# Substitutions at the interface of an antibody Fv with a YezG family protein

The target was a YezG family immunity protein from Ruminococcus, possibly a single domain of it. The site was a largely helical surface of mixed hydrophobic and charged residues, bordered by loops.

Target sequence: MEAINLLQKELGQFLVQIMPVEWSKICFYSECNSGRCSAWFAFIEKKTGIICTQDFFWDRYNSYPISKMEVYLKLTDFVIALHNAYKDKFGPEKVWHTLSYTVTNDCKFHIDLGYEDKDVSVMRTHEEVFKNFFGVPYEYIEGKYPY

Starting Fv: VH: QVQLQQSDAELVKPGASVKISCKASGYGSEIFDMHWAKQKPEQGLEWIGYIKLYRGKTKYNEKFKGKATLTADKSSSTAYMQLNSLTSEDSAVYFCKRDWLDHWGQGTTLTVSS VL: DIQMTQSPASLSVSVGETVTITCRASENLGNGLAWYQQKQGKSPQLLVYAPFFLEDGVPSRFSGSGSGTQYSLKINSLQSEDFGSYYCQHNVMVKWTFGGGTRLEIK

Predicted complex (target, then binder):
């Protein structure tokens, strides 16, 4: 539990620190299958209310000093370490398959973990993840910012 | 618990080289980068560079290129900084720090005197 | 390269006073700014990051603010244990820059 708590705190710290502007909400999602973990994030710009996903992050903030690949690799390193910490603590048969991490600008952090077979057998699309976090259709991301 | 243990203080002559170590213990050693900083007595902190402990990639502050060389032994989770062609301007406390998510090492005092 | 100017360089104040330390950057730092406290002979300790969030265990009398190129650390009702040096840092993964420091001394 100490390692798990530390890694969760550090992932949250990383997410808030990498934001390019003032934000109101950050969402992070990961699926871990067959020893590999994905990473997806988005955030709400505070001033505009625009939802910026990692797909559009570097287009919108084109002078951002850290590359898309470097951010992605760091996020996946965090999640792999966290997933391994859970396997070490509880055994490989009792480890989560999905992770949802939400941060609000009042410093509230929330983690939701999925353990069920449906979470393993169905790979969620970015569209489904976006809809689950924001409650709006994905088409707002295709060259348009959701409002 | 994450702890960074640095090597002991060094007293060396001008022109020599020194190698300072920083051993990381605790969970997550495979995911972090090791940064190094210099602090002269009663002065501020200067960033020297980093090394990716697992991948070996380095990046240096231009001011320290040629002065500092960063290496790592991933099997022991130990980072090293070698300082070359020492002068009195290199006398300082040198800190290691895991990337911005973690604690600092205790510091290693380097004294360069004839 | 990013230039960071921290002011004041030193400050002599009494317990109970409110102190504000500023950090100015040559470029927009976004949320990649942190504040550290350093006691003499010790390693720096994280106080504030991103740039509003207090590290665990840091008293609520500390607060961070700012965006873009100008950031501040505020200490309300200064306590005797708050004396020491303070540094701002740009700490986005690829490159770190520190401010010149502020020495906070008892009057």
């Amino acid at each position: 539990m100490e390692a798990i708590n530390l890694l969760q705190k550090e992932l949250g710290q990383f997410l808030v620190q990498i934001m390019p502007v003032e934000w109101s909400k950050i969402c992070f999602y990961s699926e871990c299958n067959s020893g590999r973990c994905s990473a997806w994030f988005a955030f709400i710009e505070k001033k505009t209310g625009i939802i910026c996903t990692q797909d559009f992050f570097w287009d919108r903030y084109n002078s951002y000093p850290i590359s898309k690949m470097e951010v992605y690799l760091k996020l996946t390193d965090f999640v792999i370490a966290l997933h391994n910490a859970y396997k070490d603590k509880f055994g490989p048969e009792k480890v989560w398959h999905t992770l949802s991490y939400t941060v609000t600008n009042d410093c509230k952090f929330h983690i939701d973990l999925g353990y069920e077979d449906k979470d393993v057998s169905v790979m969620r699309t970015h569209e489904e993840v976006f809809k689950n976090f924001f409650g709006v259709p994905y088409e707002y991301i295709e060259g348009k910012y959701p409002y | 618990q994450v702890q960074l243990q640095q090597s002991d203080a060094e007293l060396v002559k001008p022109g020599a080289s020194v190698k300072i170590s920083c051993k990381a213990s605790g969970y997550g050693s495979e995911i972090f980068d090791m940064h190094w900083a210099k602090q002269k007595p009663e002065q501020g902190l200067e960033w020297i560079g980093y090394i990716k402990l697992y991948r070996g990639k380095t990046k240096y502050n231009e001011k320290f290129k040629g002065k500092a060389t960063l290496t790592a032994d991933k099997s022991s989770s130990t980072a090293y900084m070698q300082l070359n062609s020492l002068t009195s301007e290199d006398s300082a406390v040198y800190f290691c720090k895991r990337d911005w998510l973690d604690h600092w090492g205790q510091g290693t005092t380097l004294t360069v005197s004839s | 390269d990013i230039q960071m100017t921290q002011s004041p360089a030193s400050l002599s104040v009494s317990v109970g006073e409110t102190v504000t330390i500023t950090c100015r950057a040559s470029e927009n730092l976004g949320n990649g700014l942190a504040w550290y406290q350093q006691k003499q002979g010790k390693s720096p300790q994280l106080l504030v990051y991103a740039p509003f969030f207090l590290e665990d265990g840091v008293p609520s009398r500390f607060s961070g603010s700012g965006s873009g190129t100008q950031y501040s650390l505020k200490i309300n009702s200064l306590q005797s244990e708050d004396f020491g040096s303070y540094y701002c840092q740009h700490n986005v993964m690829v490159k770190w820059t520190f401010g010149g420091g502020t020495r906070l001394e008892i009057k």

All structures and binding effects described here were predicted by computation, not measured in a laboratory. HC and LC mark the binder's heavy and light chains, and residues without a prefix belong to the target. Numbering is sequential along each chain.

## 1. HC W100->P/HC L101->F/LC G30->F

These substitutions, when placed in the starting Fv, favorably shifted predicted binding, and the design became the parent sequence. LC G30 had only grazed M19 and P20, whereas the new ring lay against P20, Y61, S63, Y64 and P65. HC P100 traded tryptophan's contacts with F14 and Q17 for F78, and HC F101 kept Q13. Proline and tyrosine make good partners for an aromatic ring, so LC F30 plausibly helped, although its effect was not isolated.

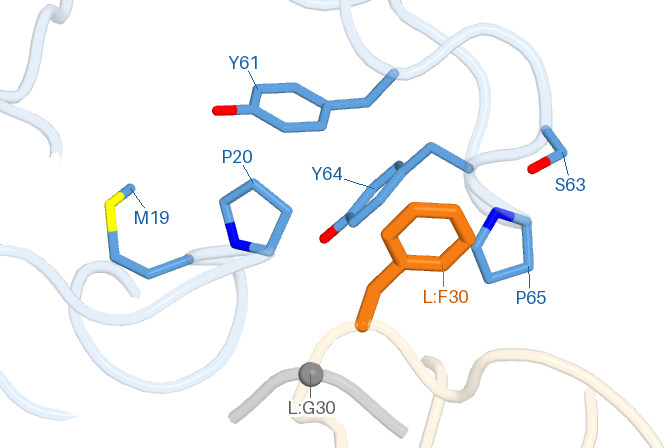
LC G30->F, with the old residue gray, the new one orange, and target residues including P20, Y61, Y64 and P65 blue. Each close-up shows one of several predicted models, with close polar atoms joined by dashes; some don't hold up in repeat predictions, and the text doesn't count them.

## 2. HC I31->V/HC P100->R

This variant was compared with the parent sequence, and its predicted binding was judged worse. The shorter HC V31 lost A81, while HC R100 gained a salt bridge to E10 and packing on F14. Lost packing or the cost of burying a charge may have outweighed those gains.

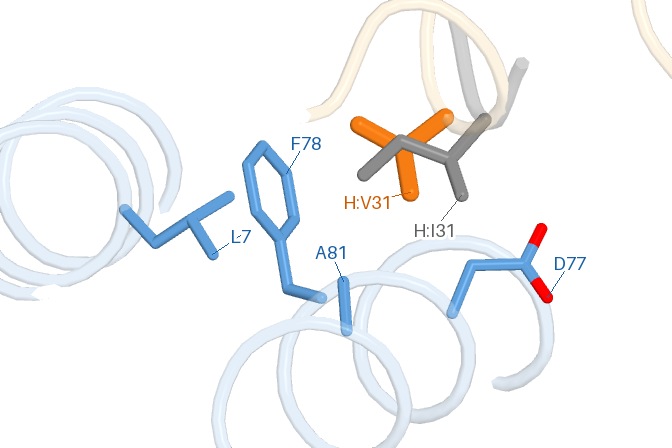
HC I31->V beside L7, D77, F78 and A81.

## 3. HC Y27->F/HC F101->L/HC H103->I

In simulations of the complex, this variant bound about as favorably as the parent sequence, which was retained. HC F27 exchanged L7 for E2, HC L101 moved from Q13 to L6, K9 and E10, and HC I103 gave up a hydrogen bond to E10. Either the changes mattered little or they offset one another.

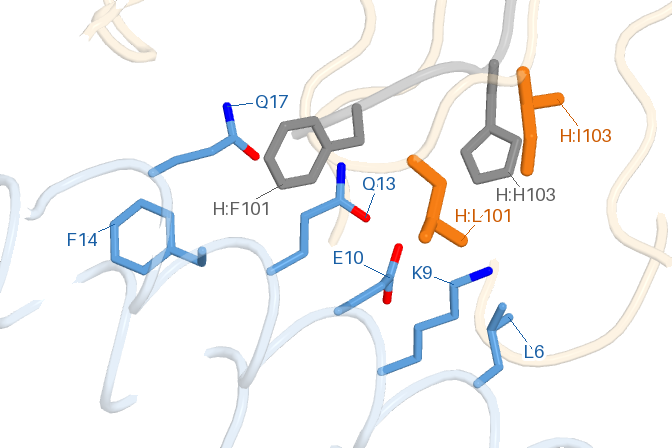
HC F101->L/HC H103->I with L6, K9, E10 and Q13.

## 4. HC K52->N/LC F53->L/LC N91->D

Placed in the parent sequence, these substitutions shifted modelled binding unfavorably. LC F53 had covered V16, W23 and C107, but leucine reached only V16, suggesting that this hydrophobic patch needed the broader ring. LC D91 added a backbone hydrogen bond to Q17 but also a potentially costly charge. HC position 52 made no lasting contact in either form.

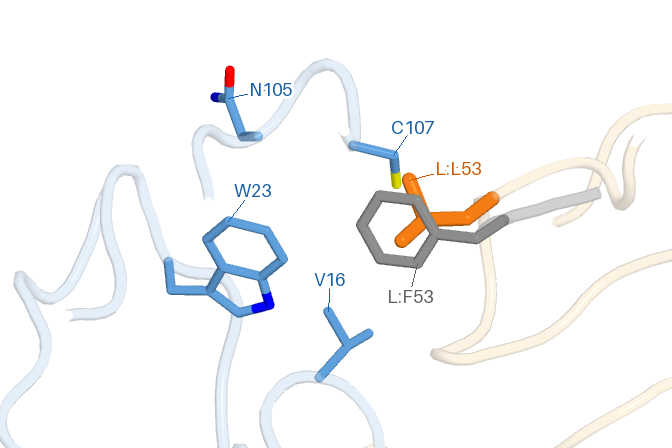
LC F53->L beside V16, W23, N105 and C107.

## 5. LC M93->L/LC V94->S

Against the parent sequence, this design's computed binding was judged better, and both substitutions were carried forward. LC L93 preserved methionine's contacts with F14, I66, E70 and K74. LC S94 formed a hydrogen bond to E70, which valine had merely brushed. Offering that carboxylate a hydroxyl seemed the likelier benefit, though leucine may have contributed.

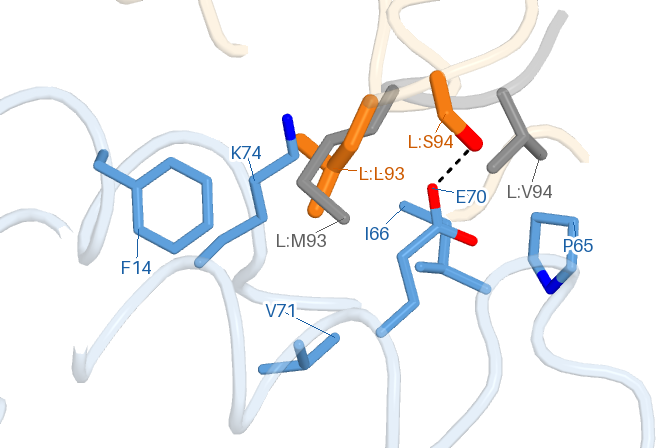
LC M93->L/LC V94->S with F14, I66, E70 and K74.

## 6. HC F32->W/LC L93->P

The simulated variant bound far less favorably than the parent sequence. HC F32 had nestled among L7, D77, F78 and A81, while tryptophan, perhaps too bulky, retained only F78. LC P93 kept F14 and reached Q17 but let go of I66, E70 and K74. Packing thus thinned in both chains at once.

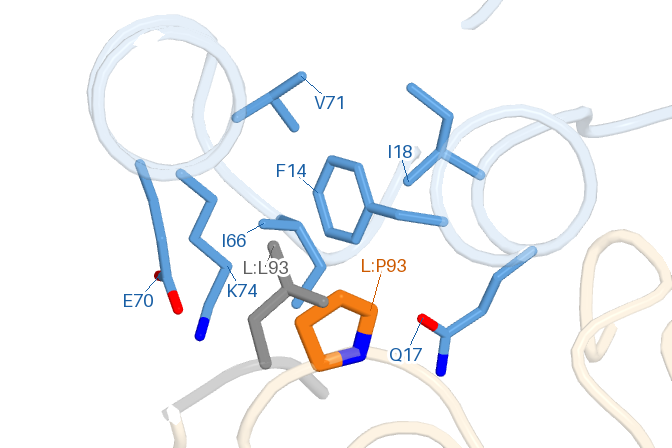
LC L93->P among F14, Q17, I66, E70 and K74.

## 7. HC F32->Y/HC F101->V

Introducing this pair into the parent sequence produced a large unfavorable shift in predicted binding. HC Y32 hydrogen-bonded to E10 and kept F78, but left L7, D77 and A81, as tryptophan had. HC V101 held E10 while losing Q13, F14 and Q17. The new polar bond apparently could not repay so much lost packing.

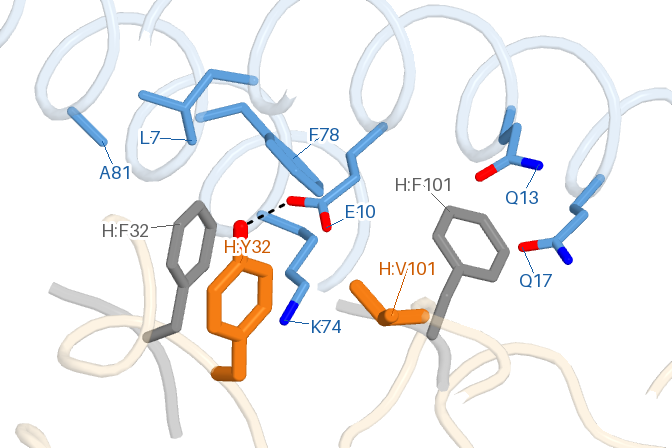
HC F32->Y/HC F101->V near L7, E10, Q13, F78 and A81.

## 8. HC F32->Y/HC D33->N

This design's computed binding was judged far worse than that of the parent sequence. It could not be placed reliably on the target, so its contacts were unknown. HC D33 had formed a salt bridge with K74, despite lying near the like-charged D77. Asparagine would remove both attraction and repulsion, and the accompanying tyrosine was already suspect.

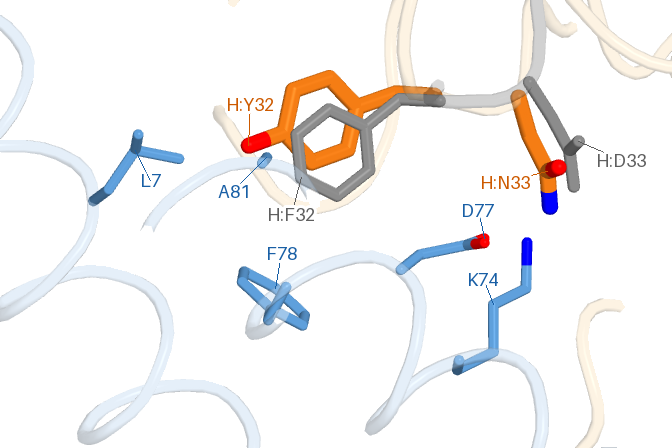
HC F32->Y/HC D33->N, drawn on the parent's pose with L7, K74, D77, F78 and A81.

## 9. HC Y27->T/LC F30->L

In simulations, this variant bound much less favorably than the parent sequence, and no trustworthy orientation emerged. HC Y27 had rested on A3, L6, L7 and E10, and LC F30 had spanned the loops carrying P20 and Y64. The smaller replacements probably covered these surfaces less well.

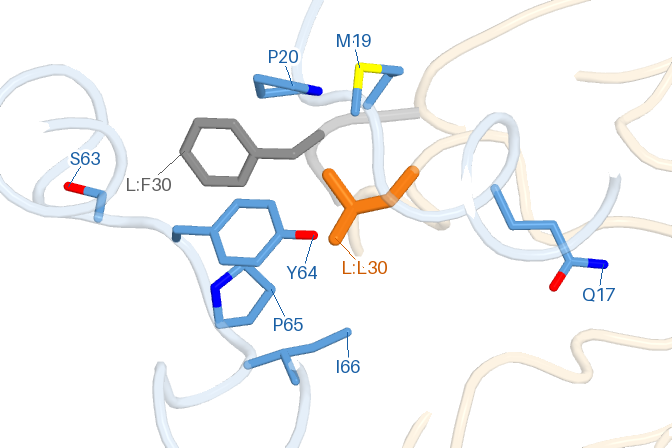
LC F30->L beside P20, S63, Y64 and P65.

## 10. LC F30->G/LC S94->Y

These substitutions shifted the parent sequence's predicted binding sharply for the worse, leaving the arrangement of the complex uncertain. Glycine removed the ring introduced in design 1, while tyrosine put considerable bulk where serine had bonded to E70. Either could have been responsible.

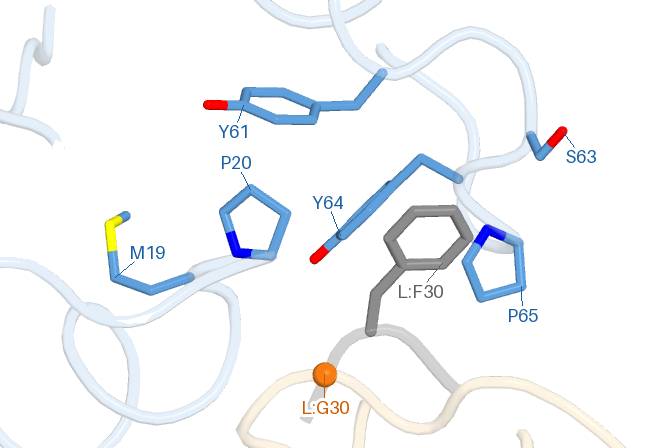
LC F30->G with P20, Y61, Y64 and P65.

## 11. LC Y49->D/LC N91->H

Compared with the parent sequence, this variant was judged far worse in modelled binding and gave no dependable pose. The framework residue LC Y49 had leaned on Q13 and V16, and LC N91 on Q17. A carboxylate would probably suit the nonpolar V16 poorly, although histidine's share could not be separated.

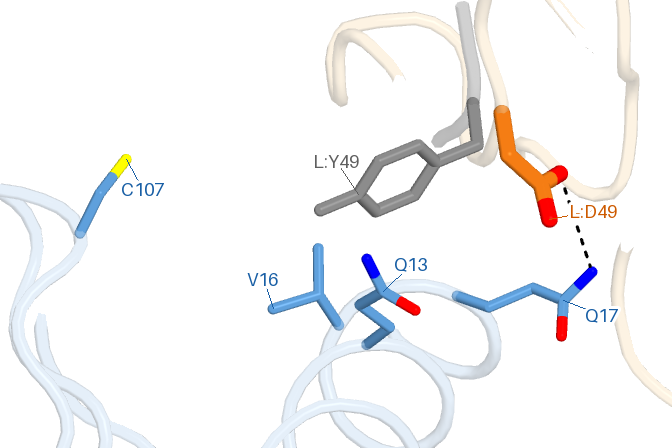
LC Y49->D near Q13, V16, Q17 and C107.

## 12. LC N31->G/LC S94->N

In the simulated complex, this design bound far less favorably than the parent sequence. LC N31 had only skimmed Q17 and the loop from M19 to E22, and glycine skimmed Q17 alone. LC N94 kept the E70 hydrogen bond, while LC F52 lost E22. These modest changes did not explain so large a decline.

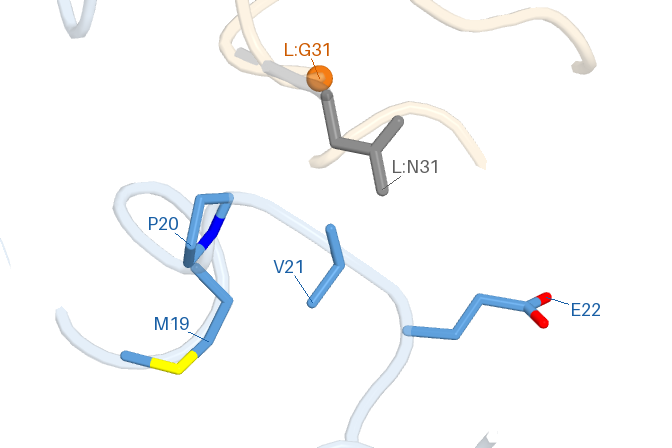
LC N31->G beside M19, P20, V21 and E22.

## 13. LC N31->S/LC V92->T

When placed in the parent sequence, this pair strongly disfavored predicted binding. LC S31 stayed loosely against the loop and LC T92 gained P65, but HC I31 lost I80 and HC F32 lost L7 and D77. The local contacts offered no clear cause. Together with design 12, the result hinted that LC N31 helped shape its own loop.

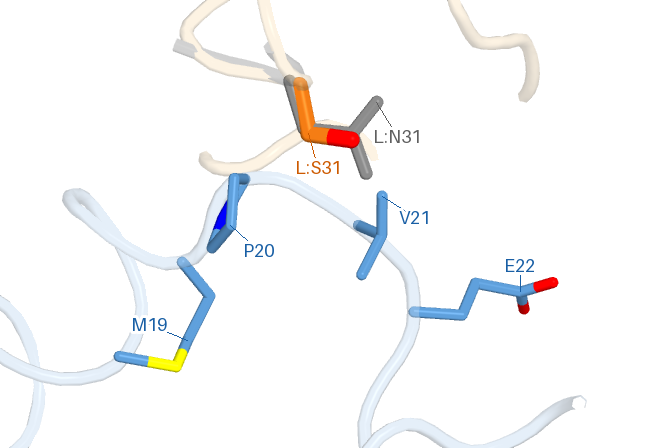
LC N31->S alongside the target loop from M19 to E22.

## 14. HC Y54->R/LC G32->L

This variant's predicted binding was judged better than the parent sequence's, and both substitutions were kept. HC Y54 had lacked a steady partner, whereas arginine formed a salt bridge with D77. LC G32 had scarcely reached Q17, but leucine settled against I18, Y64, P65 and I66. Charge pairing, hydrophobic burial or both presumably outweighed some lost packing by HC I31 and HC F32.

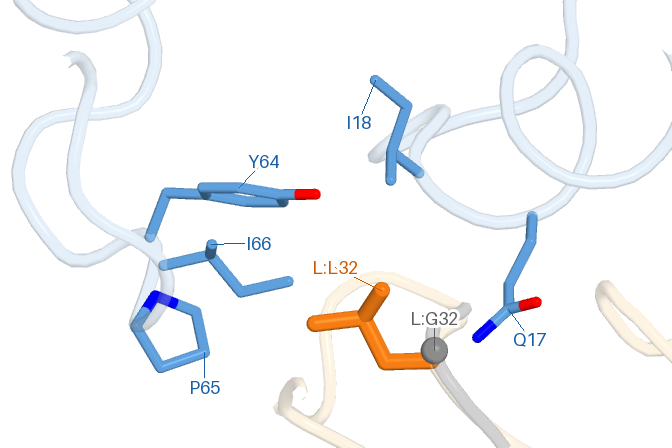
LC G32->L among Q17, I18, Y64, P65 and I66.

## What the predictions favored

The best design combined the substitutions of designs 1, 5 and 14. It had a confidently modelled interface and was predicted to bind far better than the starting Fv.

Final Fv: VH: QVQLQQSDAELVKPGASVKISCKASGYGSEIFDMHWAKQKPEQGLEWIGYIKLRRGKTKYNEKFKGKATLTADKSSSTAYMQLNSLTSEDSAVYFCKRDPFDHWGQGTTLTVSS VL: DIQMTQSPASLSVSVGETVTITCRASENLFNLLAWYQQKQGKSPQLLVYAPFFLEDGVPSRFSGSGSGTQYSLKINSLQSEDFGSYYCQHNVLSKWTFGGGTRLEIK

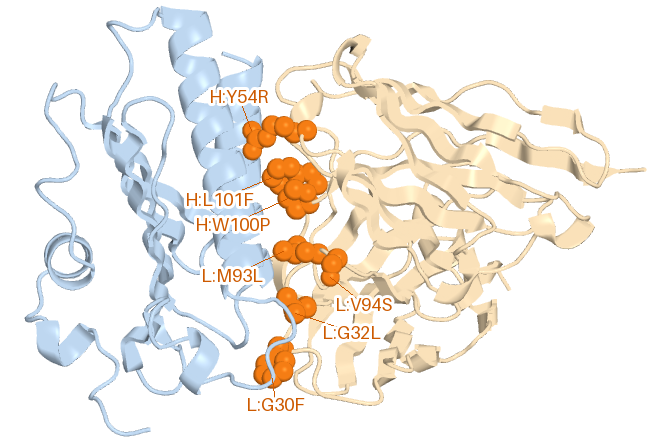
The final complex, with the target pale blue, the binder pale orange and the substituted side chains as orange spheres.

The predictions favored broad hydrophobic coverage by the light chain: aromatic LC F30 over P20 and Y64, aliphatic LC L32 and LC L93 around I66, and aromatic LC Y49 and LC F53 at V16. In the heavy chain, HC Y27 covered A3 and L7, while HC F32 and HC P100 met F78. The preferred polar partners were complementary ones, with HC R54 and HC R55 at D77, HC R98 at E10, HC D33 at K74 and LC D56 at K9. A small hydroxyl at LC position 94 may also have helped, though its bond to E70 was not evident in the final model.

Because substitutions always came in groups, each positional preference remained an inference. On that footing, the predictions argued against shrinking the light chain's contact aromatics, enlarging HC F32, neutralizing HC D33, putting proline at LC position 93, or replacing LC N31 merely because its contacts looked sparse.